How does a small helical protein grip a surface where greasy methionines and aromatic rings lie among lysines, polar side chains and exposed loop backbone? This is the problem posed by our target, a TfoX N-terminal domain-containing protein from Ekhidna.

Target sequence: MWRKASEETLRLYSELLATVGLEQKGKNMPYTSMNGNMYSFVAKEGYVAIRLPEEEKQAFMDTYNAGPAISYGATMQGYVHVPEDVLKNTKELAAYMNKSHEFAKTLKPKPTKKK

Starting minibinder, 88 residues: NPDKDPEDLLEIVMELMRRGKATREEIYEMVAEFVKGYTKEELQDIIESFEFLLRSVEENEENDPKYREVVRSLRVLIELLKRIKEEQ

Predicted structure:
């Protein structure tokens, strides 16, 4: 488990996924994926990141004064950094999480090796 | 091992590759020691995490040289972790 992610952040991420009926994966980095394409995760820096189509990404960033997700100094293409205040409001964030899940369904499947 | 942070492993590999003095086998030995005691399932979890990170940053490699270091180091690290997992 990422050491910088607070217990509250991990709990809220799990509650968000349960609210929208999505399966949480991963032990060290909690995440969601569809057909081998990740669309949300808890970053090593301790924040939640959500992948969105460009228009929804821009809408999210404008609405919440949020920025792109950055990890290891690299921009995570298509992902927004979810502010902690927004994470605490899981019902409002659930709409964006649903949009992220629907967006992930449109992505080209990527093979993942089993086991 | 709960005392080891897998996010630190990539930073260590990046530093070793930046210095350019470690052989592939020396990097392998460091990675193998770092993940000593991990199960196949735990190794698969960190491999998947790094594969997702790699996929997210590869799209920018041609546009910004700083992504090149991250991408190259991720490819090496993932290869070595897969080798370690398969040898178990």
């Amino acid at each position: 488990m990422w050491r910088k992610a607070s217990e509250e952040t991990l709990r809220l991420y799990s509650e968000l996924l349960a609210t929208v009926g999505l399966e949480q994966k991963g032990k060290n980095m909690p995440y969601t994926s569809m057909n081998g394409n990740m669309y949300s995760f808890v970053a090593k820096e301790g924040y939640v990141a959500i992948r969105l189509p460009e228009e929804e990404k821009q809408a999210f960033m404008d609405t919440y004064n949020a920025g792109p997700a950055i990890s290891y100094g690299a921009t995570m293409q298509g992902y927004v950094h979810v502010p902690e205040d927004v994470l605490k409001n899981t019902k409002e964030l659930a709409a964006y999480m649903n949009k992220s899940h629907e967006f992930a369904k449109t992505l080209k499947p990527k093979p993942t090796k089993k086991k | 091992n709960p005392d080891k942070d897998p996010e630190d492993l990539l930073e260590i590999v990046m530093e070793l590759m930046r210095r350019g003095k470690a052989t592939r086998e020396e990097i392998y030995e460091m990675v193998a020691e770092f993940v000593k005691g991990y199960t196949k399932e735990e190794l698969q979890d960190i491999i998947e995490s790094f594969e997702f990170l790699l996929r997210s940053v590869e799209e920018n490699e041609e546009n910004d040289p700083k992504y090149r270091e991250v991408v190259r180091s991720l490819r090496v690290l993932i290869e070595l972790l897969k080798r370690i997992k398969e040898e178990q």

The binder approaches mainly through helices 1 and 3, with a contribution from helix 4. All structures and outcomes here are computed rather than measured, and real binding may differ. Each variant makes one edit to the incumbent, the best binder so far, and is compared with it.

## Position 3

What happens with Asp3→Thr, in the binder's opening loop?

Result: The rank is about the same, and the incumbent stays. Aspartate only grazes target Arg3, and threonine finds no steady partner, so little seems to be at stake.

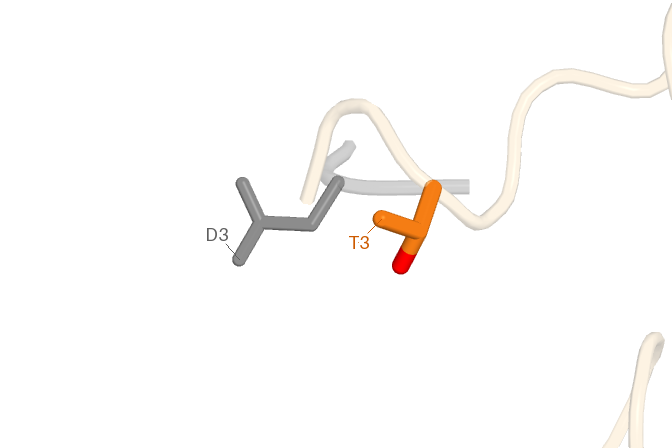
Asp3→Thr, old side chain gray and new orange, with the old binder laid onto the new pose; target residues, blue in other close-ups, are too distant to draw. These views use one predicted model apiece and draw its polar contacts as dashes; the text counts only contacts that most of the models share.

## Position 55

Arginine offers reach and hydrogen-bond donors. How does Arg55→His fare on helix 3?

Result: It is predicted to be harmless, but is not kept. Arginine hydrogen-bonds to the backbone of target Gly36 and Pro111 and rests against Lys110, whereas histidine only brushes this area. A new hydrogen bond from binder Ser56 to target Tyr79 may compensate.

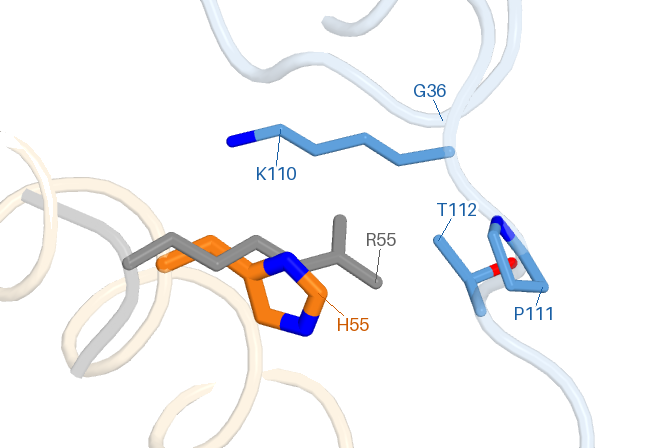
Arg55→His beside target Gly36, Lys110 and Pro111.

## Position 44

Does Gln44→Ser, a shortening on helix 3, matter?

Result: The ranking hardly moves, so glutamine stays. Its faint contact with target Lys113, which serine lacks, appears dispensable.

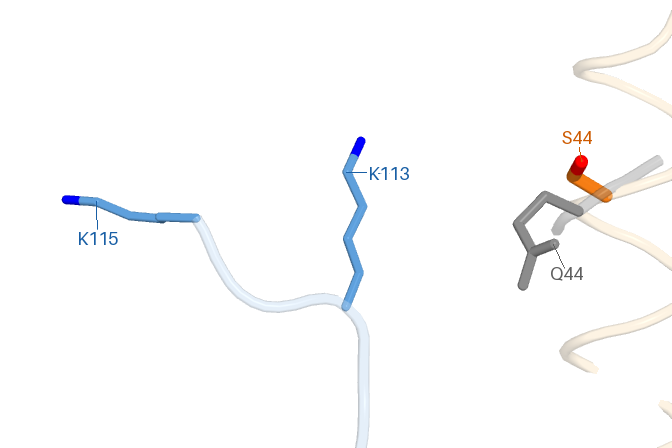
Gln44→Ser with target Lys113 and Lys115.

## Position 57

What follows when Val57→Phe puts an aromatic ring on helix 3?

Result: This variant ranks far better and becomes the incumbent. Valine scarcely reaches target Ala74 and Met76, while phenylalanine packs against both and against Ser71. The ring probably fills space beside this loop and buries nonpolar surface. Nearby, binder Leu53 trades target Tyr72 for Met29 and Phe41.

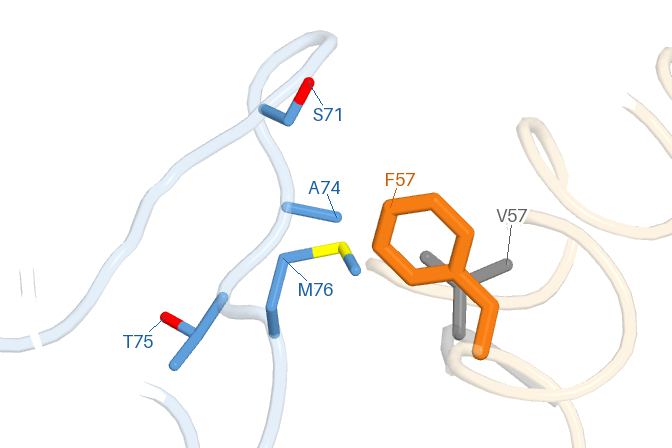
Val57→Phe beside target Ser71, Ala74 and Met76.

## Position 53

One helical turn away, how does Leu53→Met compare?

Result: It is predicted to diminish binding, and leucine remains. Both side chains touch target Met29, but methionine contacts Tyr72 in place of Phe41. Branched leucine may fit this spot more snugly than a flexible chain does.

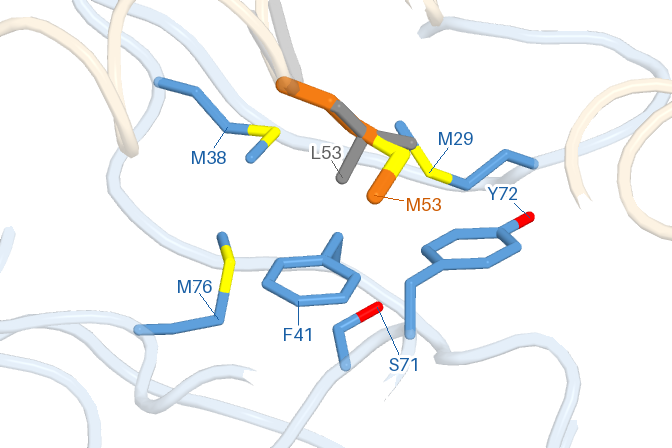
Leu53→Met among target Met29, Phe41 and Tyr72.

## Position 52

Phe52→Ile replaces a ring on helix 3 with a branched chain. What do you expect?

Result: The edit is computed to be neutral and is set aside. Isoleucine keeps target Tyr31 and Met38 while giving up Ser33 and Gly36, suggesting that the ring's wider coverage is optional.

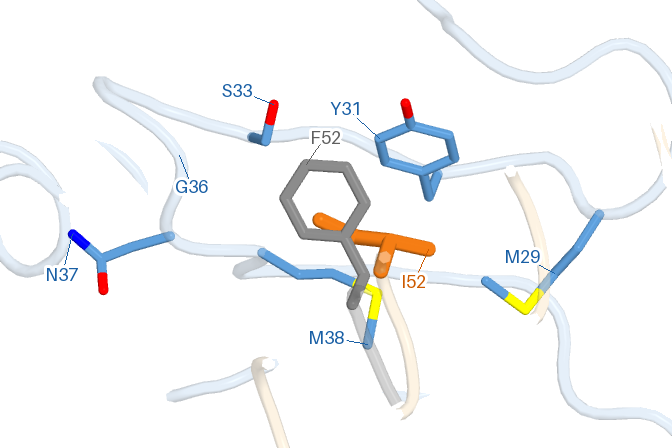
Phe52→Ile with target Tyr31, Ser33, Gly36 and Met38.

## Position 42

What about Glu42→Asp, the same charge on a shorter stalk?

Result: Predicted binding is essentially unchanged, as is the incumbent. Neither acid makes steady contact with the target from this part of helix 3.

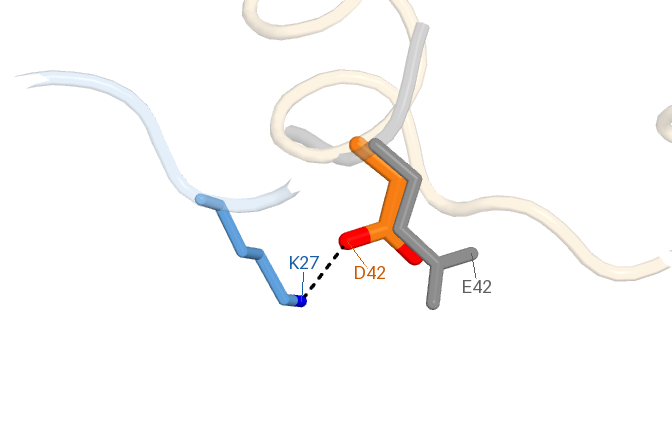
Glu42→Asp with target Lys27.

## Position 49

Binder Ser49 lies against target Met29. How does the more hydrophobic Ser49→Ile do?

Result: It is predicted to be very harmful and is rejected. Isoleucine still touches Met29, but binder Leu53 loses its packing with target Met29 and Phe41, and binder Asp5 loses its salt bridge to target Arg3. The added bulk plausibly wedges helix 3 out of position.

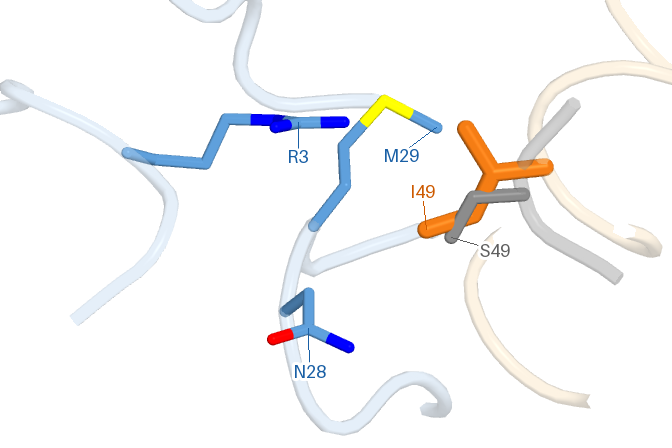
Ser49→Ile near target Arg3, Asn28 and Met29.

## Position 67

On helix 4, what comes of trimming a ring away with Tyr67→Ala?

Result: The edit is computed to be favorable and is carried forward. Tyrosine lies against target Ala74 and Thr75, whereas alanine just skims Ala74. Meanwhile binder Lys66 gains contact with target Gly73 and Ala74, and binder Arg55 with target Lys110. Removing bulk may let the surrounding surfaces settle together.

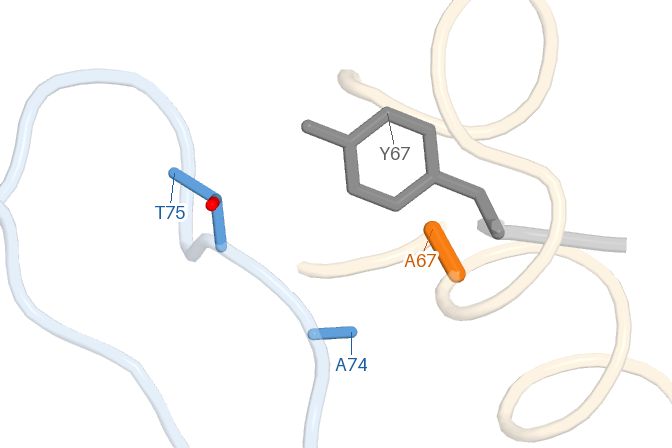
Tyr67→Ala beside target Ala74 and Thr75.

## Position 52 again

How does a small, partly polar replacement, Phe52→Thr, rank?

Result: It comes out about level, so phenylalanine stays. Threonine touches target Met29, Tyr31 and Met38. Like isoleucine, it preserves the Tyr31 and Met38 contacts, which may be all this position needs.

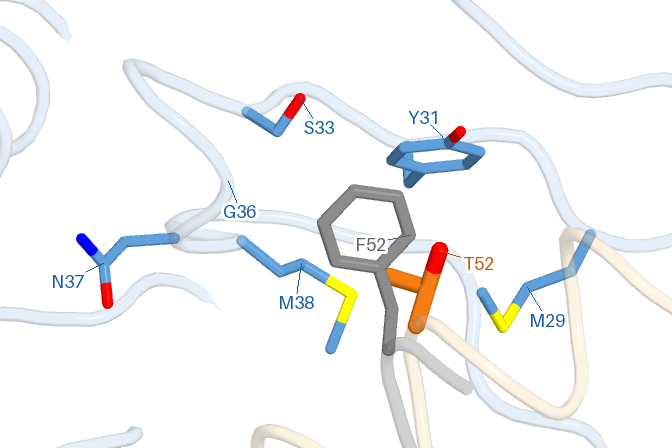
Phe52→Thr with target Met29, Tyr31 and Met38.

## Position 7

What does Glu7→Gln do by removing a charge from helix 1?

Result: It is predicted to be harmless, without displacing the incumbent. Glutamine gives up target Trp2 and the hydrogen bond to Arg3's backbone, but reaches Met29 and bonds to Lys44's backbone. The exchange appears roughly even.

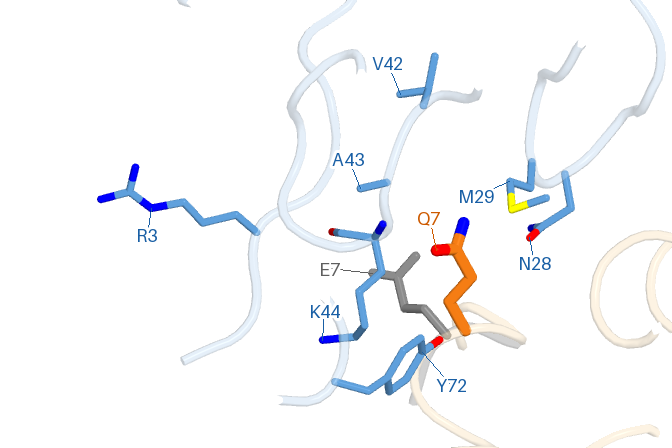
Glu7→Gln near target Arg3, Met29 and Lys44.

## Position 66

And if Lys66→Thr takes a positive charge off helix 4?

Result: The rank barely shifts, and lysine is retained. Either residue sits against target Gly73 and Ala74, so this contact seems to require neither charge nor length.

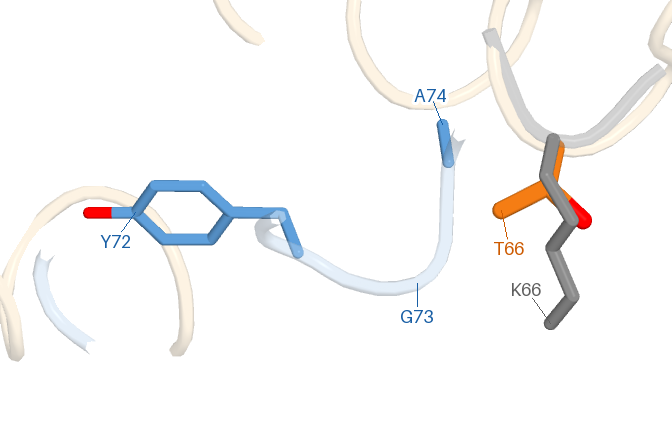
Lys66→Thr beside target Tyr72, Gly73 and Ala74.

## Position 46

Ile46→Gln presents an amide to target Asn28. What is the effect?

Result: The two designs rank alike, so isoleucine stays. A hydrogen bond to Asn28 replaces packing, but binder Asp45 loses its own bond to that side chain, perhaps cancelling any gain.

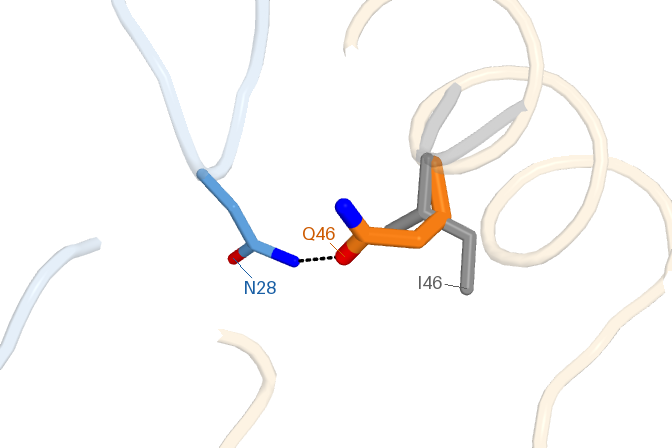
Ile46→Gln with target Asn28.

## Position 55 again

Where does the short, neutral amide of Arg55→Asn leave us?

Result: With no appreciable change in rank, the incumbent holds. Asparagine maintains contact with target Lys110 but drops the bonds to the Gly36 and Pro111 backbone. As with histidine, those bonds look expendable.

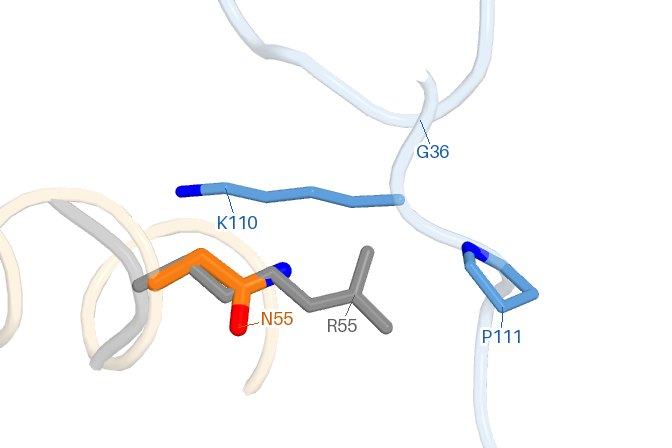
Arg55→Asn near target Gly36, Lys110 and Pro111.

## Position 57 again

Phe57→Ile exchanges one hydrophobic shape for another. How does it compare?

Result: It ranks worse, and phenylalanine is kept. In the incumbent the ring spans target Ser71, Tyr72, Ala74 and Met76, while isoleucine reaches only Met76. Like valine, it seems too small to cover the loop.

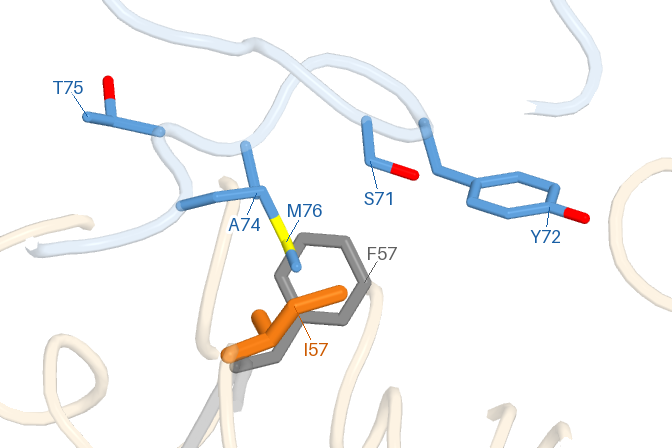
Phe57→Ile with target Ser71, Tyr72, Ala74 and Met76.

## Position 7 again

What happens when Glu7→Met makes this helix 1 side chain nonpolar?

Result: The edit is predicted to boost binding and gives a new incumbent. Packing moves from target Trp2 and Lys44 to Asn28 and Met29, while the residue's backbone keeps its hydrogen bond to target Tyr72. Binder Asp8 also gains a salt bridge with target Lys44, though binder Asp5 loses one with target Arg3. Since glutamine also removes the charge and reaches Met29 without benefit, methionine's hydrophobicity may make the difference.

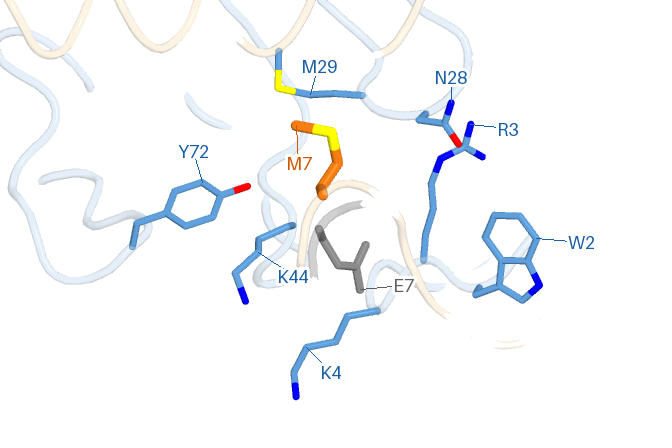
Glu7→Met among target Trp2, Asn28, Met29, Lys44 and Tyr72.

## Position 2

Does Pro2→Val, in the opening loop, change anything?

Result: It is computed to be neutral and is not adopted. Proline only brushes target Trp2 and valine has no lasting contact, consistent with a peripheral position.

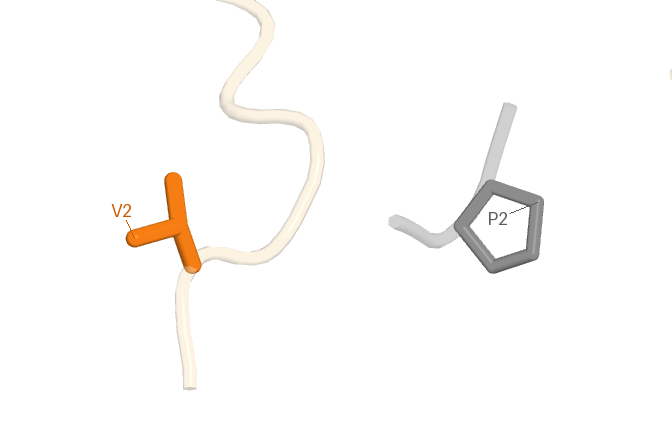
Pro2→Val, with the old binder laid onto the new pose and no target residue near enough to draw.

## What the target wants

The best design carries Glu7→Met/Val57→Phe/Tyr67→Ala. It ranks far better than the start, and its interface is predicted with confidence.

Final sequence: NPDKDPMDLLEIVMELMRRGKATREEIYEMVAEFVKGYTKEELQDIIESFEFLLRSFEENEENDPKAREVVRSLRVLIELLKRIKEEQ

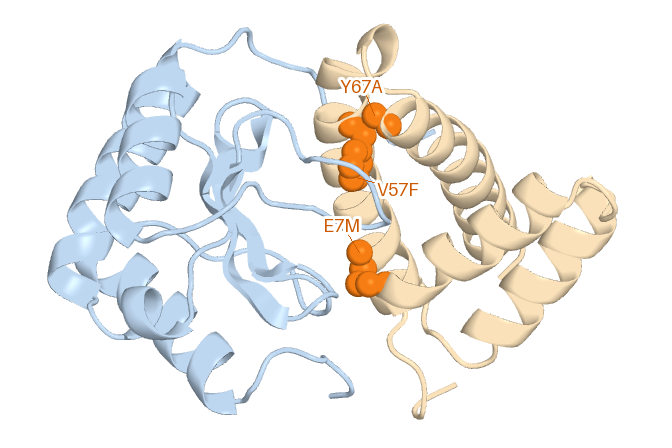
The final complex, target pale blue and binder pale orange, with side chains that differ from the start as orange spheres.

The predictions favor well-fitted hydrophobic packing around target Met29 and the loop from Ser71 to Met76. On the binder, that means a broad aromatic ring at 57, leucine at 53 and methionine at 7, with small residues at 49 and 67, where serine and alanine apparently leave room for their neighbors. Around this core, binder Asp8 and Glu11 pair with target Lys44, and binder Glu59 with target Arg51 and Lys110, though no variant tests these acids directly.

Binder position 52 covers target Tyr31 and Met38 and tolerates smaller side chains, while the edits at 2, 3, 42, 44, 46, 55 and 66 make little difference. What the predictions disfavor is a smaller branched residue at 57, methionine at 53, tyrosine's bulk at 67 and, especially, a bulky isoleucine at 49.